Changing a nanobody against a T9SS type A sorting domain

The surface covered by the nanobody was a face of beta strands and an adjoining loop on a T9SS type A sorting domain-containing protein from a Bacteroidota bacterium. Leucines and a valine made part of it greasy, while the rest offered small polar side chains, a lysine, an arginine and exposed backbone. All the structures and binding outcomes described here were computed, not measured.

Target sequence: MVKIYPNPTHQNLTIEGDNLKTIRITDLLGREVFRKELQPKMSRQQIELPVLHSGVYLYTIHTINDTKSGKLLIE

Starting nanobody: EVQLVESGGGLVQAGGSLRLSCAASGSISDFFMIGWYRQAPGKQRVVVASILSTGILLYSNSVKGRFTISRDNAKNTVYLQMNSLKPEDTAVYYCWLLFQSNSSYWGQGTQVTVSS

Structure prediction before any mutation:
């Protein structure tokens, strides 16, 4: 199970899950605004996003077994 | 709980057309976004086209003008009409549903192969 918080956020995200490989964030048109390789052995990781315009974005988190996507609200 | 079943993939010559369907089992009345992603071999899964709950249609730049997304509420089905297909459109196409609650679901995917 993958969790991402806080949501909404300004710049800080925590990602929880097993075997985390990558996170990718796009706008609603699919234009990438952020990508990071994650540490598969760390079940909880903090990342800092670049400064983004407030609004709705899409995240995609890839693990060894799964792909998890959702909306991310930037304030 | 919702299941998504894609159909309509196949092999087609460059310049040809295909229509993909995604049938949803269960209520999607509280959706935020539904649409299509694709994943080519060795590439990451990327959004292709989507419908927002507001009715707004969104397309990636690589497919704008060639692909059309539509929805048939009576059949609980979302379609992707793909015209002027190119070899670079070759991928597994996934239906994707995101609810307002941020719960999301993927279909199992349908292969589209575009030969030159």
């Amino acid at each position: 199970m993958v969790k991402i918080y806080p949501n909404p956020t300004h710049q800080n995200l925590t990602i929880e899950g097993d075997n985390l490989k990558t996170i990718r964030i796009t706008d609603l048109l699919g234009r990438e605004v952020f990508r990071k390789e994650l540490q598969p052995k760390m079940s909880r990781q903090q990342i800092e996003l670049p400064v983004l315009h407030s609004g709705v974005y899409l995240y995609t988190i890839h693990t060894i077994n799964d792909t998890k996507s959702g909306k991310l609200l930037i304030e | 709980e919702v299941q998504l079943v894609e159909s309509g993939g196949g092999l087609v010559q460059a310049g040809g057309s295909l229509r993909l369907s995604c049938a949803a089992s269960g209520s999607i009345s509280d959706f935020f976004m539904i649409g299509w992603y694709r994943q080519a071999p060795g590439k990451q899964r990327v959004v292709v086209a989507s419908i927002l709950s507001t009715g707004i249609l969104l397309y990636s730049n690589s497919v704008k003008g060639r692909f059309t997304i539509s929805r048939d509420n009576a059949k609980n089905t979302v379609y992707l009409q793909m015209n002027s297909l190119k070899p670079e459109d070759t991928a597994v196409y996934y239906c994707w549903l995101l609810f307002q609650s941020n719960s999301s679901y993927w279909g199992q995917g349908t292969q589209v192969t575009v030969s030159s």

Numbering is sequential along each chain, with no antibody scheme applied. Changes always refer to the binder, and each round began from the incumbent, the best design up to that point. At the start, the binder's CDR3 ran along the target strand from S69 to K71, CDR2 met the target loop at L28 and L29, CDR1 lay between them, and framework residues reached the target's R24, G30 and T67.

Round 1 combined L58V in CDR2 with L98F in CDR3, and the result was a far poorer predicted binder. The binder's L58 had rested on target L28 and L29, and its L98 on target G70 and K71. The variant could not be placed reliably on the target. Valine may have been too short or phenylalanine too bulky, but their effects could not be separated.

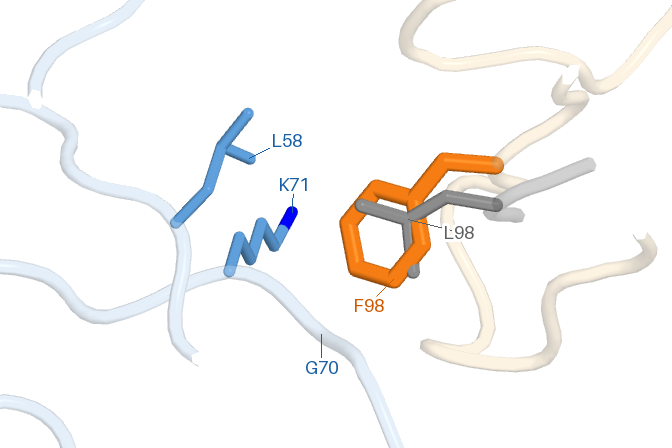
L98F beside target L58, G70 and K71, with the old side chain in gray, the new one in orange and target residues in blue. Each close-up shows one of several predicted models, with close polar atoms joined by dashes; the text counts only contacts that most of the models share.

In round 2, F32W in CDR1 and W96N in CDR3 together ranked better. The binder's F32 had touched target V56 and K71; tryptophan kept both and also reached L28, plausibly because its larger ring spanned more of the greasy patch. W96 had lain against target L58 and S69, whereas asparagine hydrogen-bonded to S69. Elsewhere, binder V47 met target L58, V46 met target R24, and S104 gained a bond to the S69 side chain. Binder Q44 lost its bond to R24, and L98 lost touch with K71. Neither change could take sole credit, and both were carried forward.

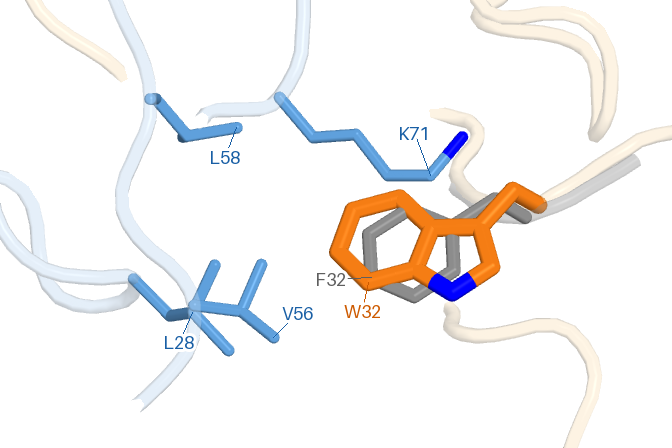
F32W with target L28, V56, L58 and K71.

Round 3 paired W32Y with N102L in CDR3, and predicted affinity was much lower. The binder's W32 had covered target L28, V56 and K71, while N102 lay against G70 and K71 and hydrogen-bonded to the K71 backbone. No dependable complex emerged. Tyrosine offers a smaller ring and a leucine side chain cannot make that bond, so either may have mattered.

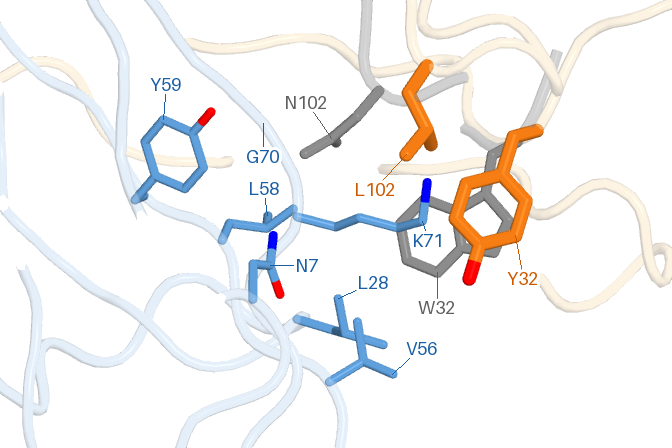
N102L and W32Y laid onto the earlier pose, near target L28, V56, G70 and K71.

L58M, alone in round 4, ranked far worse. The binder's leucine had sat against target L28 and L29, and with methionine the binding position became uncertain. Methionine is also hydrophobic, though longer and more flexible, and the contacts did not explain so large a drop.

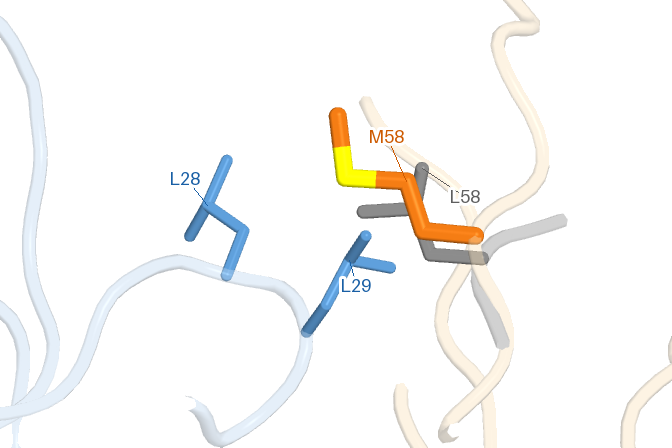
L58M next to target L28 and L29.

Round 5 tried W32E with N102Q, giving a much poorer predicted binder with no well-defined placement. Glutamate put a charge where the ring had covered target L28 and V56, which would be costly even with K71 nearby. Glutamine kept the amide but lengthened its reach, perhaps overshooting the target's K71 backbone.

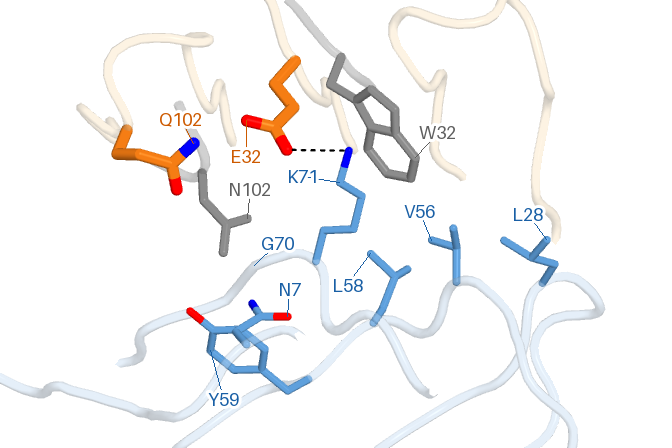
N102Q and W32E with target L28, V56, G70 and K71.

With Y59L in CDR2 and Q100N in CDR3, round 6 ranked far worse. The binder's Y59 had only grazed target L29, and Q100 had bonded to target K71 through its own backbone, which asparagine could in principle also do. Those contacts left it unclear why the variant found no convincing fit.

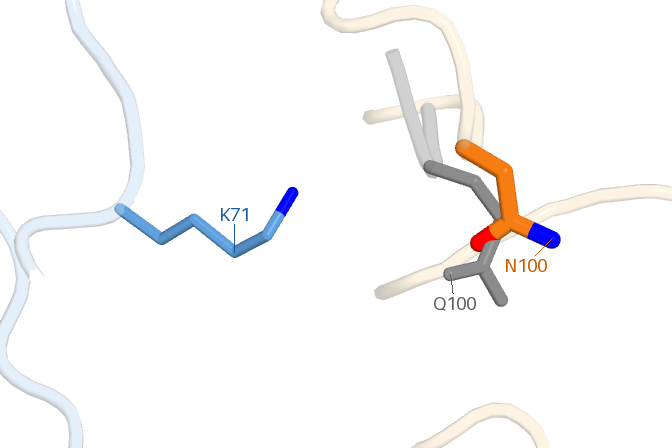
Q100N laid onto the earlier pose, beside target K71.

Round 7 made the single CDR3 change S103E, and predicted affinity was higher. Neither serine nor glutamate kept a steady contact with the target, so the contacts offered no explanation. A longer-range attraction to the target's basic residues, or an effect on loop shape, was conceivable. This design became the incumbent, carrying W32, N96 and E103.

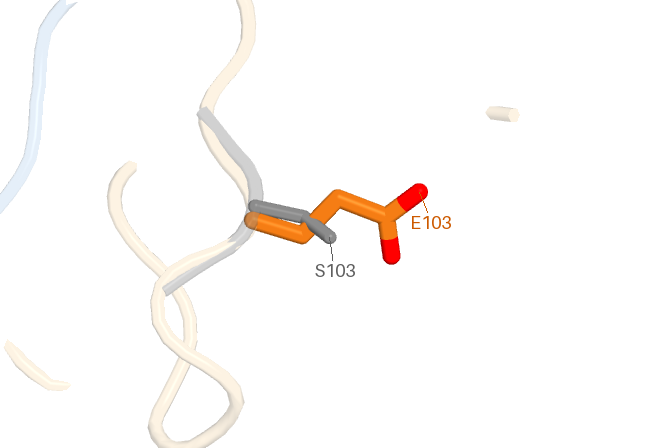
S103E, with no target residue close enough to be drawn.

N102D in round 8 made a poorer predicted binder. The asparagine's contacts with target G70 and K71 vanished, and aspartate instead bonded through its backbone to target K68. Binder Q100 lost its bond to K71 and S104 its bond to the S69 side chain, although W32 picked up target L58. Aspartate has nearly the shape of asparagine but cannot donate a side-chain hydrogen bond, which suggested that the amide had helped hold CDR3 along the strand.

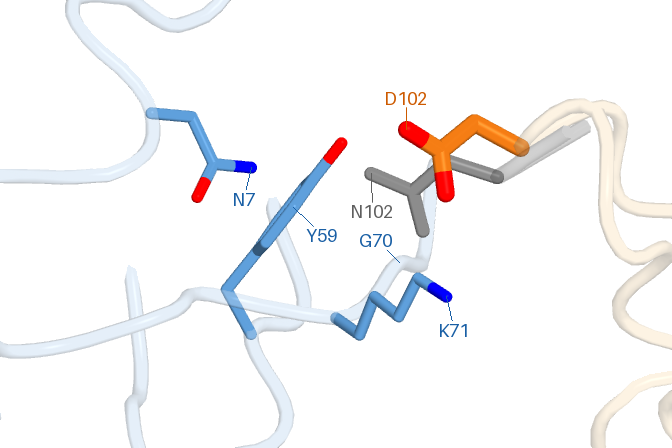
N102D near target N7, Y59, G70 and K71.

Round 9 introduced W32R, which ranked far worse. The ring's contacts with target L28, V56 and K71 gave way to an unresolved binding arrangement. Arginine probably covered the nonpolar surface poorly, and it would have brought a positive charge close to the target's lysine.

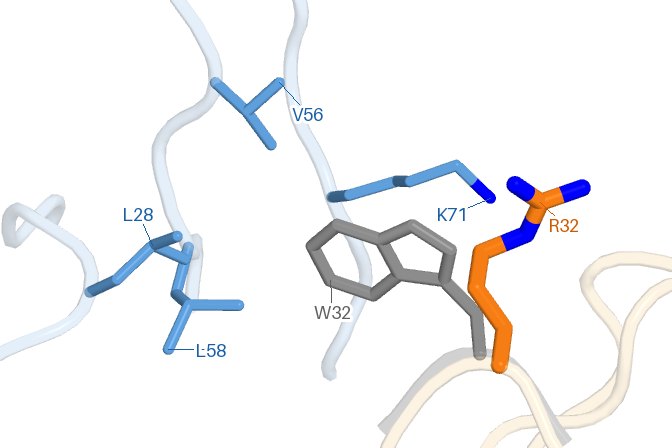
W32R laid onto the earlier pose, among target L28, V56, L58 and K71.

For L58G with L98T, in round 10, predicted affinity was far lower, and no trustworthy complex formed. Glycine removed the side chain that had met target L28 and L29, while threonine put something shorter and more polar over target G70. Both plausibly cost nonpolar contact.

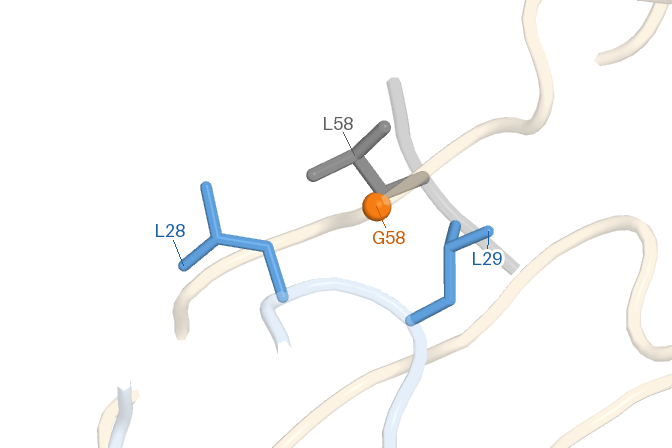
L58G beside target L28 and L29.

Round 11 brought together W32Y, N96T and N102V, and the design ranked far worse. Its position on the target was undetermined. Tyrosine shrank the ring over target L28 and V56, threonine shortened the side chain that had bonded to S69, and valine removed the amide facing the K71 backbone. No single culprit could be identified.

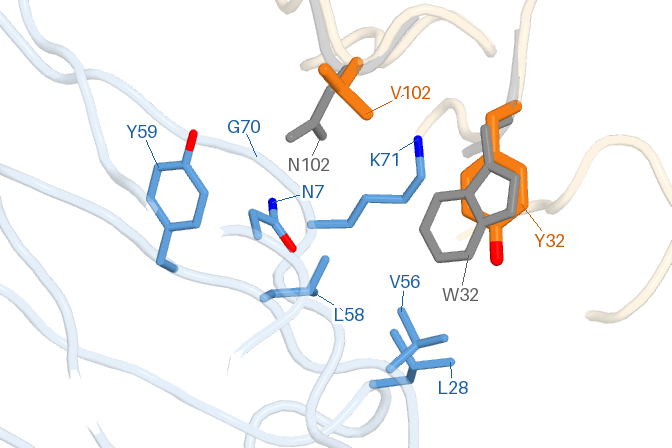
N102V and W32Y laid onto the earlier pose, with target L28, V56, G70 and K71.

The round 12 changes, L58F, Y59N and L98D, produced a much poorer predicted binder that never settled into a credible fit. A rigid ring replaced the leucine against target L28 and L29, and the tyrosine that brushed L29 was gone. Aspartate over target G70 was a reasonable suspect, since burying a carboxylate without a partner is costly, but it was not tested alone.

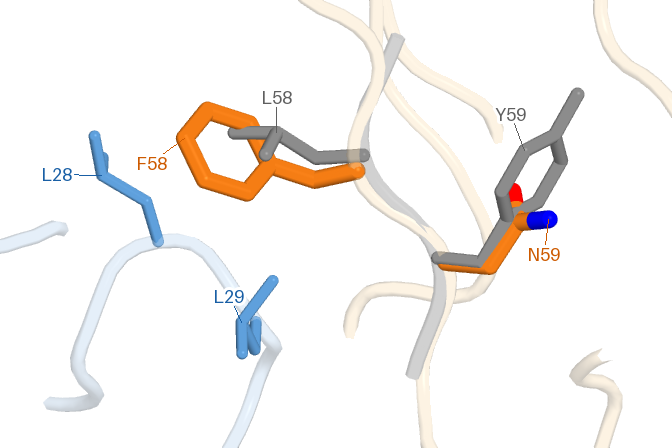
L58F and Y59N laid onto the earlier pose, near target L28 and L29.

In round 13, N102W and S104T, both in CDR3, ranked far worse. The binder's N102 had bonded to the target's K71 backbone, and S104 to both the backbone and side chain of S69. No reliable arrangement replaced these contacts. Threonine retained a hydroxyl, but its extra methyl or the bulk of tryptophan may have crowded the strand.

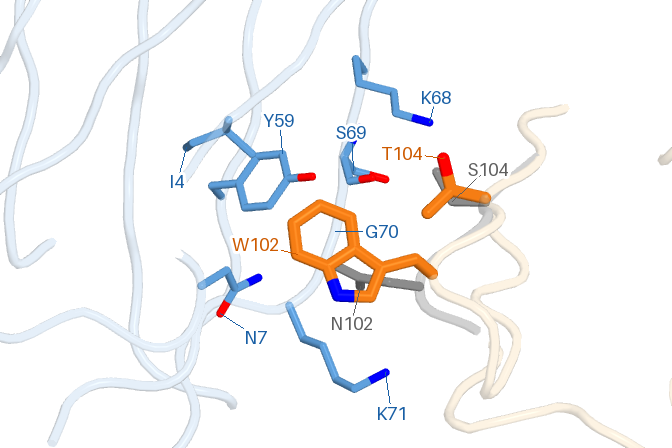
N102W and S104T laid onto the earlier pose, along target K68, S69, G70 and K71.

Round 14 combined W32F, Y59F and N102L; predicted affinity was much lower, and the placement was unclear. Phenylalanine at binder position 32 had been compatible with the starting complex, though it did not reach target L28, and Y59F removed only a hydroxyl from a marginal contact. That cast suspicion, without proof, on the loss of the amide facing target K71.

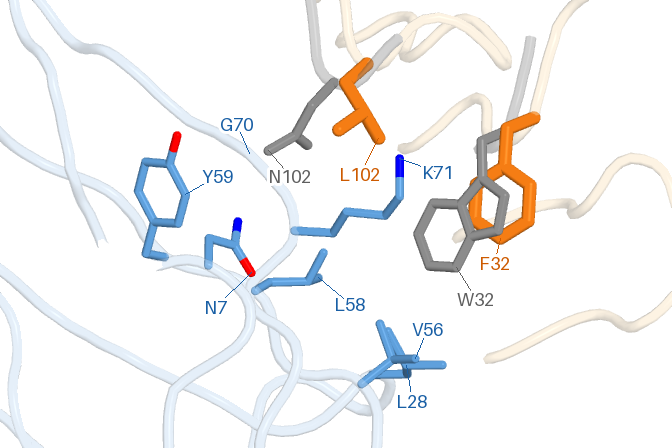
N102L and W32F laid onto the earlier pose, near target L28, V56, G70 and K71.

M33L in CDR1 and L98F made round 15 a far poorer predicted binder. The binder's M33 had touched target L58, and L98 had covered target G70, but the variant could not be positioned with any certainty. Both replacements were hydrophobic, which suggested that shape mattered as well as greasiness.

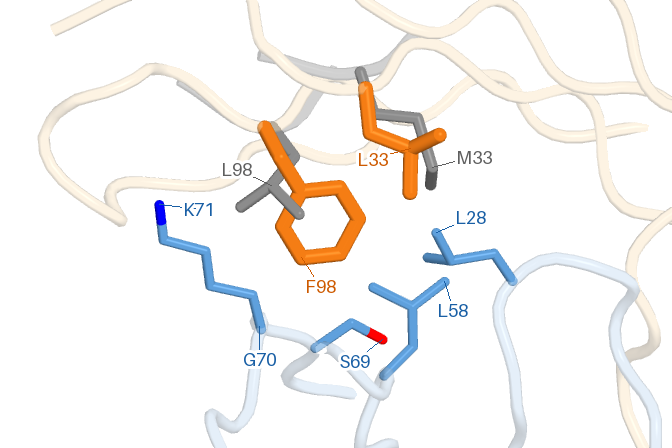
L98F and M33L with target L28, L58, S69, G70 and K71.

Round 16 changed one residue, L98S, and ranked far worse, leaving no persuasive complex. Target G70 has no side chain, so the binder's leucine could lie close against the strand there. Serine was probably too small and polar to fill that space.

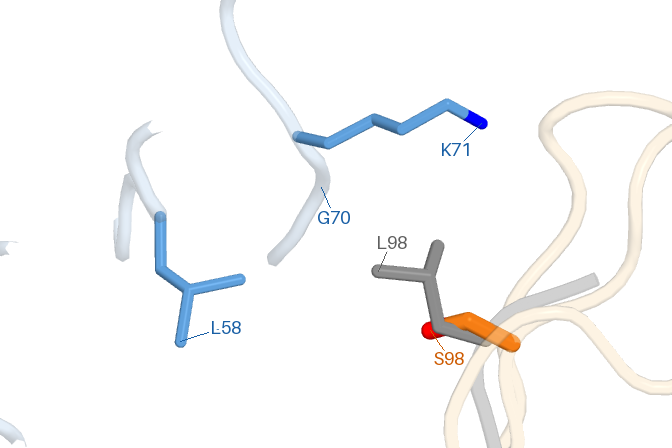
L98S laid onto the earlier pose, beside target L58, G70 and K71.

With W32V in round 17, predicted affinity was far lower, and the binder had no clear resting place. Valine is nonpolar but could hardly span target L28, V56 and K71 as tryptophan had. Taken with W32R, this suggested that the position needed a broad ring surface.

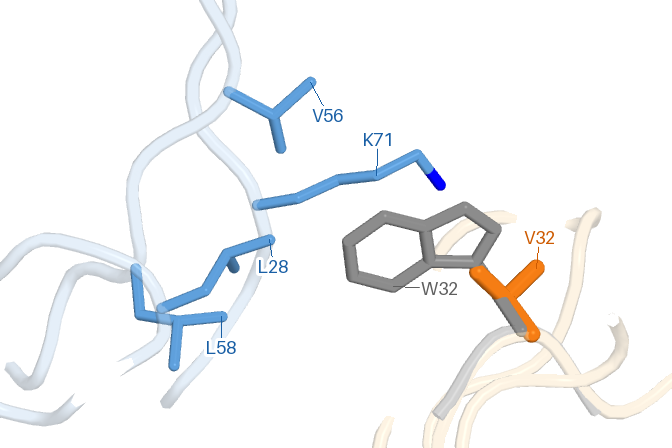
W32V laid onto the earlier pose, facing target L28, V56, L58 and K71.

Round 18 joined L52F and L58M in CDR2 with S104G in CDR3, and the result was a better predicted binder. The binder's L52 had only skimmed target L28, whereas phenylalanine settled against it. Methionine kept target L28 and L29 and added G30, while glycine gave up the bonds to S69. Binder Y37 now touched and hydrogen-bonded to target T60, and W32 reached target L58. Contacts from binder M33, Q44 and W106 to target L58, R24 and S69, respectively, were lost. Since L58M alone had ranked far worse in round 4, its effect apparently depended on the other changes, which by now included S103E. Fuller coverage of the target loop may have helped, but no change was isolated, and all three were kept.

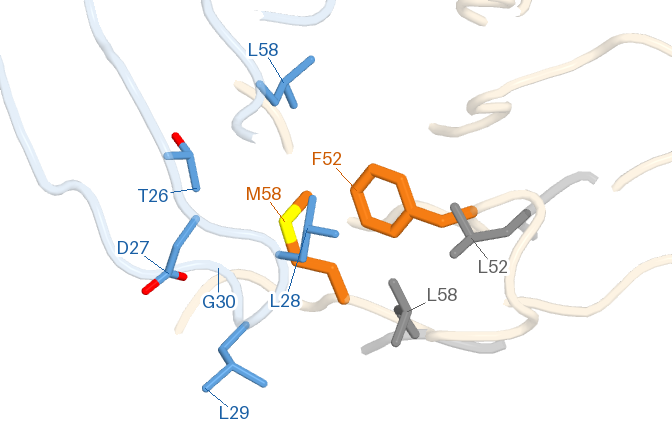
L58M and L52F against target T26, D27, L28, L29, G30 and L58.

That design was the best overall. It carried F32W, L52F, L58M, W96N, S103E and S104G, ranked far better than the start, and had a confidently modelled interface.

Final nanobody: EVQLVESGGGLVQAGGSLRLSCAASGSISDFWMIGWYRQAPGKQRVVVASIFSTGILMYSNSVKGRFTISRDNAKNTVYLQMNSLKPEDTAVYYCNLLFQSNEGYWGQGTQVTVSS

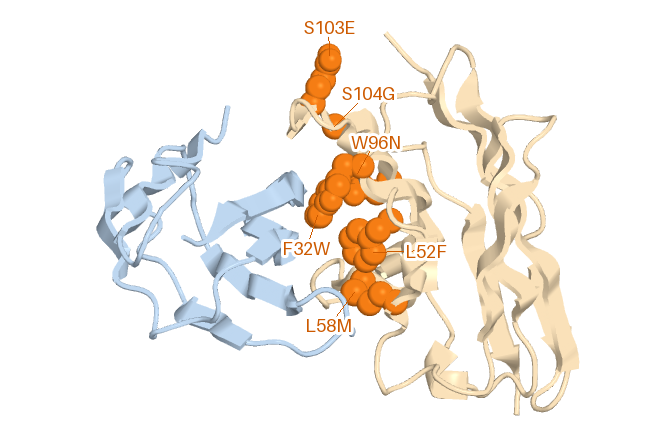
The whole final complex, with the target pale blue, the binder pale orange and the side chains that differ from the start as orange spheres.

For this target, the predictions favored broad nonpolar cover of the leucine-rich patch beside a hydrogen-bonded hold on the strand ending at K71. On the nonpolar side, they favored tryptophan at binder position 32 across target L28, V56, L58 and K71, with F52 and M58 against the target loop, the methionine only in combination. Along the strand, they favored leucine at binder position 98 over target S69 and G70, and asparagine at 102 for the K71 backbone, supported by bonds from binder N96 to S69 and Q100 to K71. The framework contributed too, with binder Y37 bonding to target T60, Q44 to T22 and R24, and W106 to the T67 backbone, while V47 covered target L58. Glutamate at binder position 103 was favored without any steady contact, and the hydroxyl at 104 was dispensable in the final combination. The predictions argued against a small or charged residue at 32, serine at 98 and aspartate at 102, and every other variant that replaced L98 or N102 also ranked worse.